# Designing a minibinder against archaeal SepF: a review of the variants

The target is the cell division protein SepF from Candidatus Thermoplasmatota.

Target sequence: MAFWRRKRGKYIDLADYEVEEPEVAEAERAVYVVELGDPDQLRKVKELIEREYVVVFDLTPMMENEFGIKKIASELAEAAKDYGGDAAFIDPGRIIMYVPRGMRIRRQRIRLAAE

Starting minibinder: MSEIKRILRELLKMSPEEMVEVIEEYIDEVSEEGRQVLEVLLWFLEEHGDSENAMDNLITIINVFIDFFS

Co-folded model of the target and the binder:
């Protein structure tokens, strides 16, 4: 069991999402970590997928929900195709990385398309 | 100028403990976009650094970030 203090980058808790849209966000690239507890929460962060962001989806809260994880992975893979980016498991069943248009995720072993 | 890309490439050659030291050294000296990616790396090291294949996953993440600044 780990007892160390958690550090966070840009982190959005979907239960308390209150972030206002910044006035200069439209062309700016950014990286976010998004924690998902169920597949329906993906709808609340759709706007991140539509921008030029790298988004790391942390599925740890729902790691027992195998079907929900597959649904999220399928939806992210489809969105990546629609926007010209890519999506892949970084840690199978726990972390999916989504990259925007023009980027690709090269893994040595596993990709979302193989699910 | 691609100082963040140089740092990221150097991280690929380091142990996780060395990575933390270098990231903390440079995190306030890079651009805001550079700081964001370094913060994600620290997050991964602290939350998933013990996971199976953590090093391979970390390398994948770092390569994505190198492409992000290309």

Both the structures and the verdicts on binding below were computed by structure prediction; none of them was measured.

## Helix 3 across the strands

The first variant carried Q36M + H48F, both on the binder's helix 3. It was superior by the score to the starting design, and both mutations were kept. Q36 had packed on the target's K10, with its side chain hydrogen-bonded to the backbone of V31; M36 packed on A30 and V31 instead. At the other position, H48 had touched I95, while F48 covered both I95 and R94. A likely reason is that two less polar side chains suited this largely greasy strand surface better, though the pair was not separated.

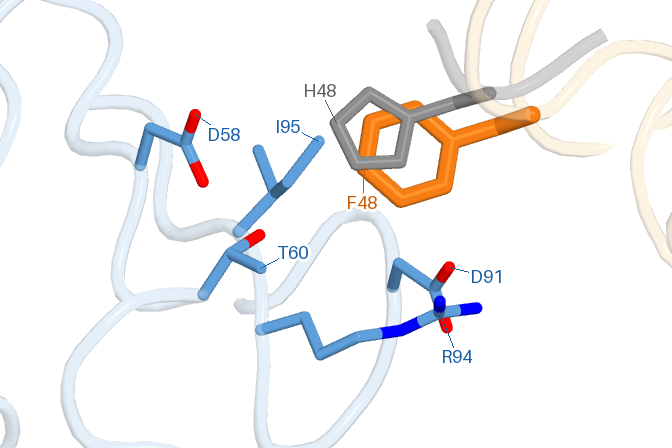
H48F, with the old side chain in gray, the new one in orange and the target's residues, including R94 and I95, in blue. These views use one predicted model apiece and draw its polar contacts as dashes; the discussion ignores those that don't recur across predictions.

The next variant combined E39I + V40F + F48Q, again on helix 3. Predicted binding was far weaker, so the working design stayed as it was. In that design, E39 sat loosely near the target's K7, V40 packed on V33, and F48 lay on R94 and I95. The variant had no dependable predicted placement, so its new contacts cannot be read. Swapping the aromatic F48 for a polar glutamine probably cost nonpolar contact, but the share of each mutation is unknown.

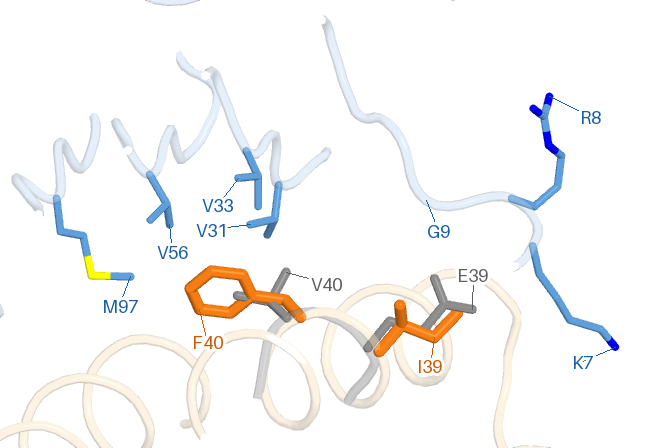
V40F and E39I, with the variant laid onto the earlier design's pose near the target's K7, V31, V33 and V56.

## The loop and the end of helix 4

E33S + N53G + D67E came next, touching helix 3, the loop and helix 4. The variant was far inferior by the score and was dropped. E33 had placed a negative charge near the target's E28; S33 removed that clash and grazed R29 and A30. Position 53 had no steady target contact before or after. E67 packed on M103, which D67 had only brushed, and F68 gained M103 too. These contacts do not explain so large a loss.

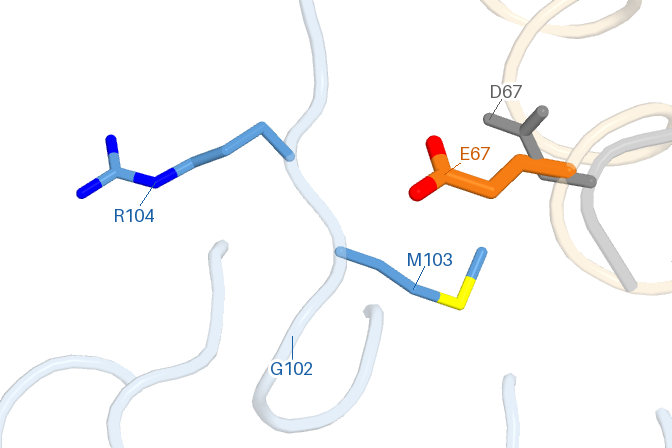
D67E beside the target's G102, M103 and R104.

The following variant paired S51E in the loop with F68Y near the end of helix 4. It was predicted to destabilize the complex, and neither mutation was retained. E51 formed a salt bridge with the target's R94 but also sat near D91, a like charge. F68 had packed on R29, A30, V31 and V54. Y68 kept most of that packing, added M103, and hydrogen-bonded through its side chain to the backbone of A30. The repulsion between E51 and D91 may have contributed, but the contacts leave the result largely unexplained.

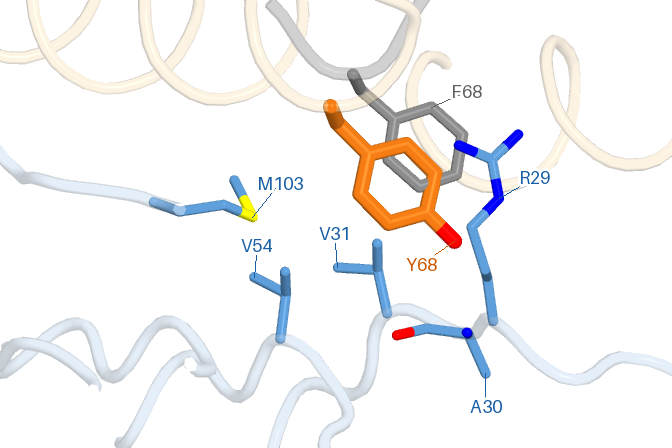
F68Y among the target's R29, A30, V31, V54 and M103.

Another variant joined E39H on helix 3 to F68E on helix 4. It was expected to hurt binding badly, and the working design did not change. E39 had only a loose contact with the target's K7, whereas F68 was buried against R29, A30, V31 and V54. No reliable pose emerged for the variant. A charged glutamate is probably a poor replacement for an aromatic ring among those nonpolar residues, although E39H may also have mattered.

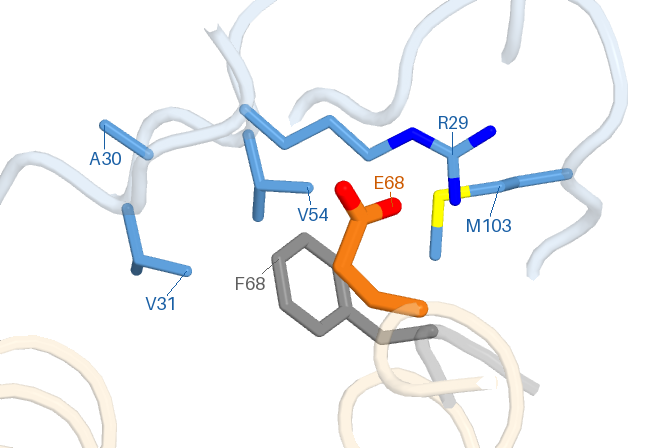
F68E at the site lined by the target's R29, A30, V31, V54 and M103.

## Both helices over I90 and I95

F48M + N57H changed one residue on each of helices 3 and 4. Predicted binding was much weaker, and both mutations were discarded. F48 had packed on the target's R94 and I95; N57 had packed on I90, with its side chain hydrogen-bonded to that residue's backbone. The variant's pose was too uncertain to show what replaced these contacts. Methionine is nonpolar but lacks the ring of phenylalanine, which may have counted at position 48; the effect of N57H cannot be separated.

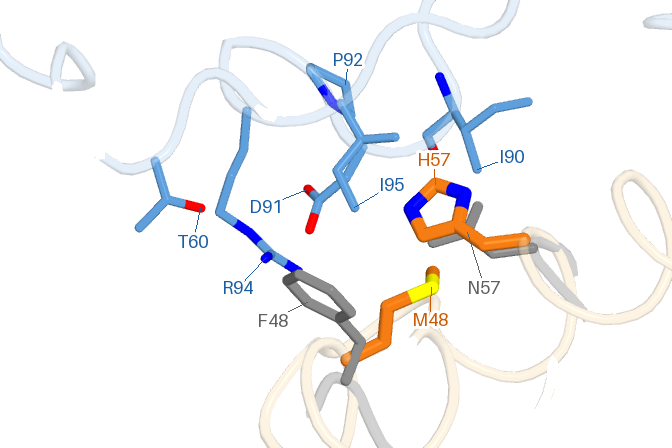
N57H and F48M near the target's T60, I90, D91, R94 and I95.

In D67K + F68I, two neighboring residues on helix 4 changed. This variant was predicted to destabilize the complex strongly, so it was not carried forward. D67 had lain at the edge of the target's M103 and R104, and F68 had filled the site around R29, A30, V31 and V54. With no trustworthy pose, the new contacts remain unknown. One plausible cost is charge: K67 would place a positive group where an acid had faced R104.

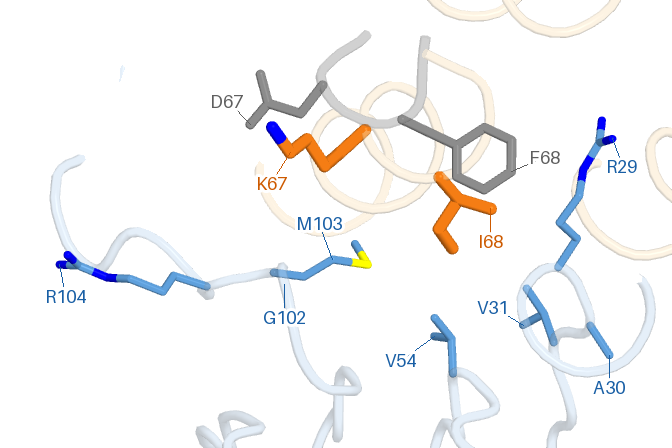
F68I and D67K near the target's R29, V31, V54, M103 and R104.

The variant E39L + F44M + I61P altered two helix 3 positions and one on helix 4. It was inferior by the score, and the working design was retained. L39 made no steady target contact. F44 had packed on the target's I90 and I95, but M44 touched V56 instead. P61 still packed on I90 and M97, as I61 had, yet the pose shifted and N57 lost its contacts with I90. Proline tends to disrupt helices, which may explain part of the shift.

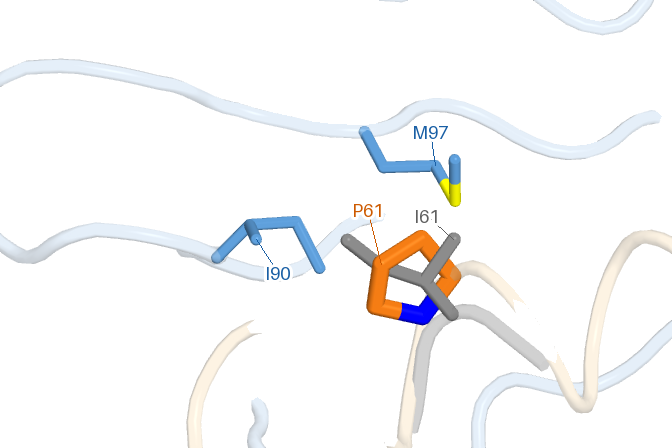
I61P against the target's I90 and M97.

F44H + D67R then changed helix 3 and helix 4 together. It was expected to hurt binding severely, and both original residues stayed. F44 had packed on the target's I90 and I95, while D67 had brushed M103 and R104. The prediction gave no settled arrangement for the variant. Histidine is more polar than phenylalanine and so probably less suited to two isoleucines, but D67R changed a charge at the same time.

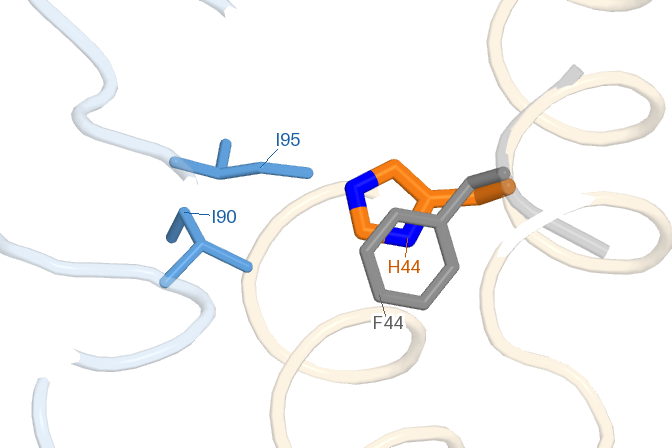
F44H, with the variant laid onto the earlier design's pose beside the target's I90 and I95.

## Positions 36 and 57, and the polar rim

M36G + N57K + D67E was the next combination. Its predicted binding was weaker, so none of the three was adopted. M36 had packed on the target's A30 and V31; G36 only grazed G9. K57 still packed on I90 and added a salt bridge with D91, though it lost N57's hydrogen bond to the backbone of I90. E67 packed on M103. Glycine's lack of a side chain probably left a gap at position 36, outweighing gains elsewhere.

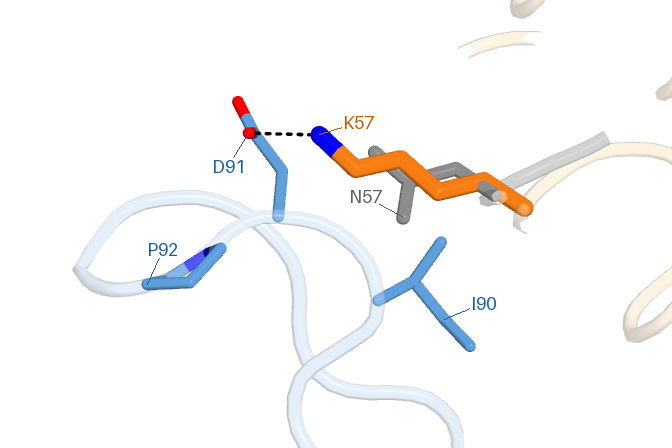
N57K near the target's I90, D91 and P92.

M36L + E39L placed two leucines on helix 3. The variant was far inferior by the score, and the working design kept M36 and E39. M36 had covered the target's A30 and V31, and E39 had been loosely near K7. No confident placement was available for either leucine. Losing the negative charge near K7 may have hurt, but the contacts cannot show whether that or the new shape at position 36 mattered more.

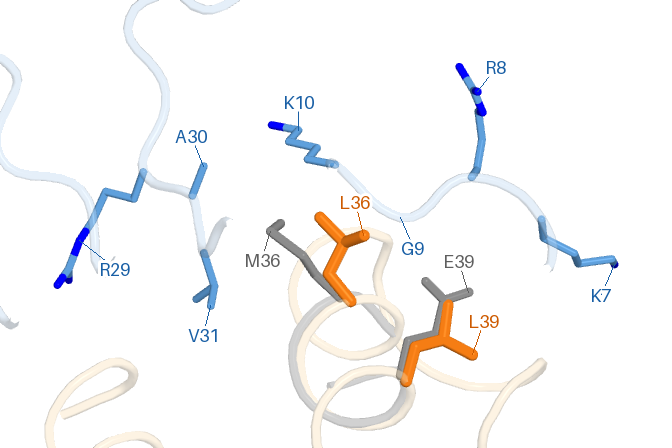
M36L and E39L, with the variant laid onto the earlier design's pose near the target's K7, K10, A30 and V31.

E33S + N57K + F68Y brought three mutations together on helices 3 and 4. Predicted binding was stronger, and all three entered the working design. S33 replaced an acid near the target's E28 and hydrogen-bonded through its side chain to the backbone of R29. K57 packed on I90 and Q108 and formed a salt bridge with D91. Y68 reached Y53, P100 and M103, with side-chain hydrogen bonds to the backbones of A30 and E52. The pose shifted, costing M36 its contact with V31 and F44 its contact with I90. Better charge pairing and added polar contacts may have outweighed those losses.

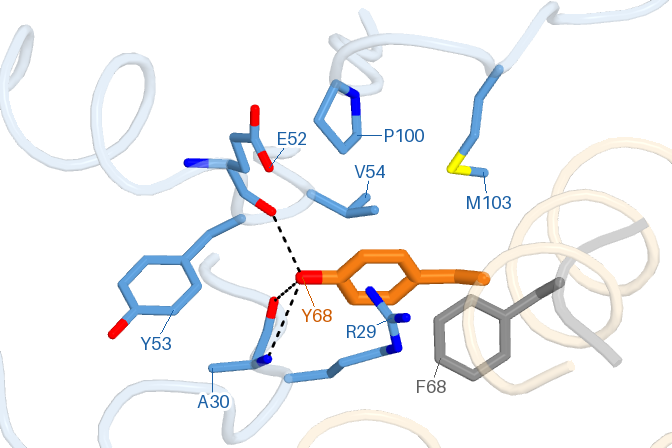
F68Y among the target's R29, A30, E52, Y53, V54, P100 and M103.

## The face of helix 3 around V33

S33Q + W43L + F48S changed three residues along helix 3. The variant was predicted to destabilize the complex greatly, and it was rejected. S33 had hydrogen-bonded to the backbone of the target's R29, W43 had packed on Y11, V56, D58 and I95, and F48 had covered R94 and I95. The variant's pose was not dependable. Two large aromatic side chains had been replaced by smaller ones, so lost packing is a likely cause, without showing which change cost most.

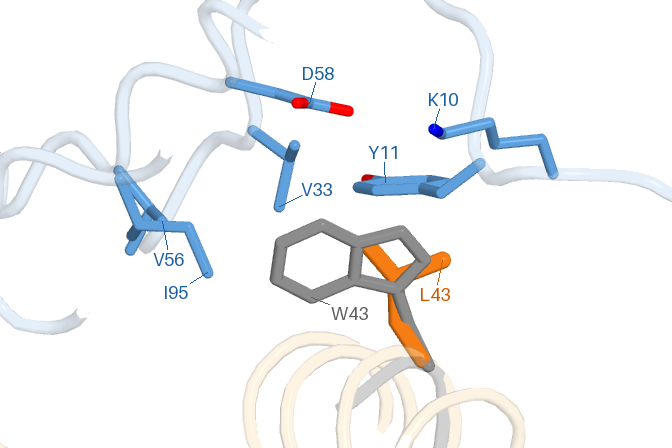
W43L, with the variant laid onto the earlier design's pose near the target's Y11, V33, V56, D58 and I95.

V37A + V40A trimmed two neighboring positions on helix 3. It was superior by the score, and both alanines were carried forward. A37 stayed at the edge of the target's V31, as V37 had. V40 had packed on V33, whereas A40 only skimmed V31 and V33. M36 regained its packing on V31, and S33 packed on R29 but lost its hydrogen bond there. Smaller side chains may have let the helix settle better against the strands.

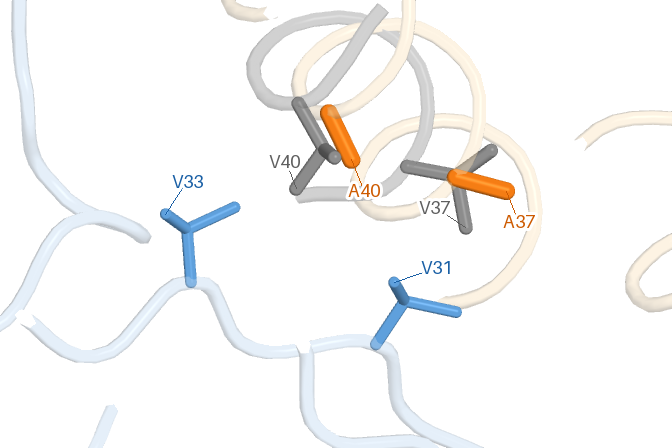
V40A and V37A facing the target's V31 and V33.

M36G + K57Y + Y68F followed. Predicted binding was far weaker, and the working design was left alone. M36 had packed on the target's K10, A30, V31 and Y32; G36 barely reached V31. Y57 gained a hydrogen bond to the backbone of I90 but lost K57's salt bridge with D91. F68 still packed on five residues, but gave up Y53, P100 and the side-chain hydrogen bonds to A30 and E52. The loss of both packing and polar contacts is a reasonable explanation for the combined result.

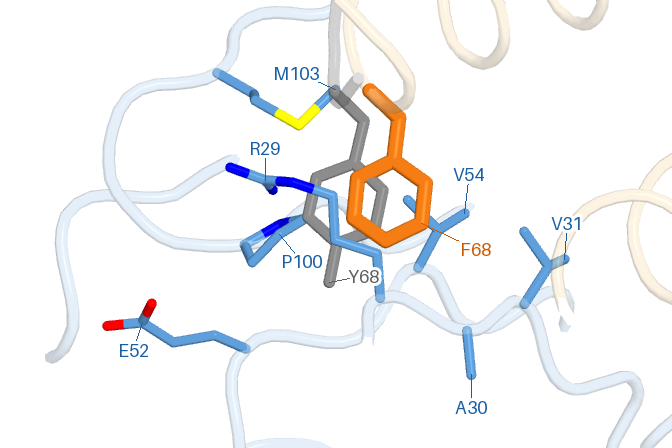
Y68F near the target's R29, A30, V31, E52, V54, P100 and M103.

## The charged edge near D58, D91 and R94

Y26E + E47K + S51E changed helix 2, helix 3 and the loop. The variant was predicted to stabilize the complex further, and all three mutations were kept. Position 26 had no steady target contact before or after. K47 formed a salt bridge with the target's D58 and a hydrogen bond to T60, where E47 had made no steady contact. E51 paired with R94 despite lying near D91. The new opposite-charge pairs probably helped, although K57 now sat close to R94 and W43 lost Y11.

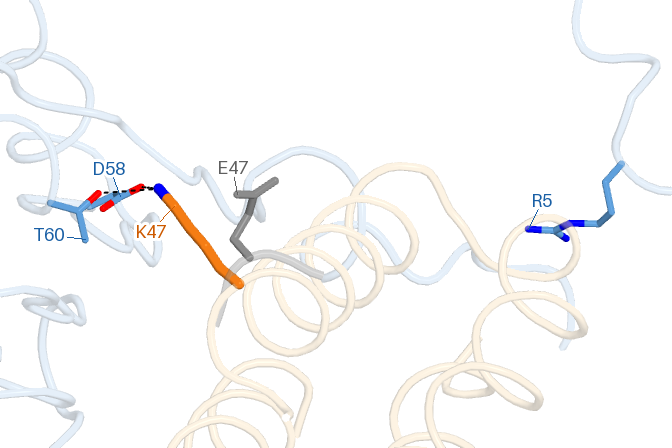
E47K near the target's R5, D58 and T60.

A40F + E51V + D67V put larger or nonpolar side chains at three sites. It was far inferior by the score, so the working design remained in place. F40 packed on the target's V33 and V56, but W43 lost its contacts with those same residues, and A37 lost V31. V51 gave up the salt bridge with R94, while V67 packed on M103. The bulky F40 may have displaced W43, though the other two mutations could also have contributed.

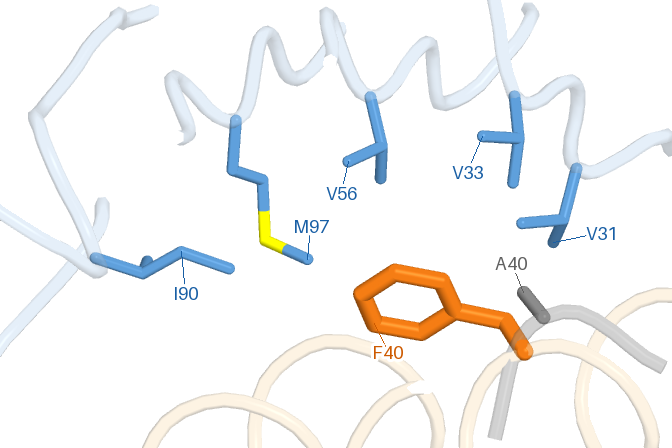
A40F near the target's V31, V33, V56, I90 and M97.

D56Q + F69L changed two positions on helix 4. Predicted binding was about the same, and the working design was not replaced. Q56 came loosely near the target's R107, where D56 had no steady contact. F69 had packed on R29, which L69 only grazed. V64 gained V99, while A37 lost V31 and Y68 lost its packing on E52. These small exchanges may have roughly balanced.

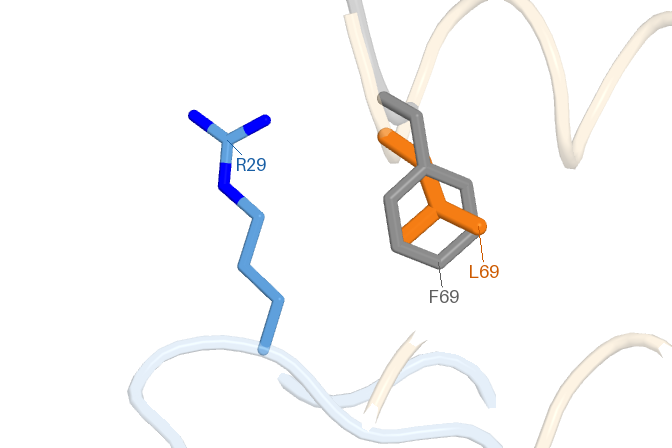
F69L beside the target's R29, with the old binder laid onto the new pose.

## The best design overall

The best design was the one that added Y26E + E47K + S51E to the earlier gains. Its predicted binding was far stronger than that of the starting design.

Final sequence: MSEIKRILRELLKMSPEEMVEVIEEEIDEVSESGRMALEALLWFLEKFGDEENAMDKLITIINVFIDYFS

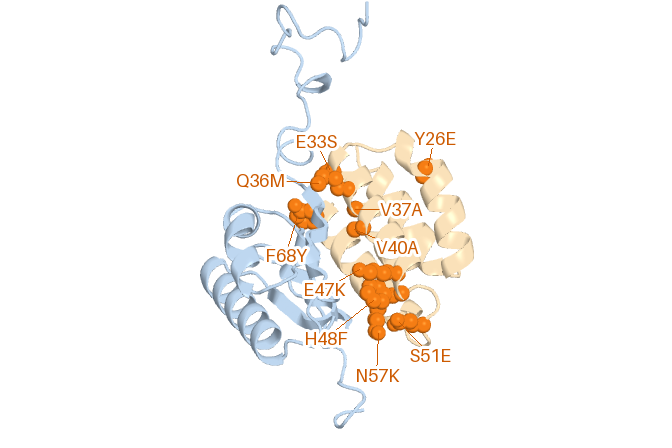
The whole final complex, with the target in pale blue, the binder in pale orange and the side chains that differ from the start as orange spheres.

## What this target wants from a binder

The predictions favor two helices laid across the target's nonpolar strands, with charged residues at the edges. On helix 3, W43, F44 and F48 form an aromatic row over V33, V56, I90 and I95. Every replacement of these residues in the working design lost, though always alongside other mutations. Position 36 favors methionine over A30 and V31; glycine and leucine both appeared only in losing combinations. Positions 37 and 40 favor small alanines, and phenylalanine at 40 is best avoided.

On helix 4, I61, V64 and F65 supply nonpolar contact with I90, M97 and nearby residues. Position 68 wants an aromatic ring. Tyrosine can add polar contacts with the backbones of A30 and E52, but it lost in one combination and won in another, so its benefit depends on context. Glutamate and isoleucine there are poor bets.

At the rim, lysine at 47 can pair with D58 and lysine at 57 with D91, while glutamate at 51 can pair with R94. The last two also appeared in losing variants, so neither is a guarantee. Serine at 33 avoids placing an acid beside E28, with the same caution. E39 and D67 are best left alone: every change at either position came in a losing combination, although their own contacts are slight and their individual effects were never isolated.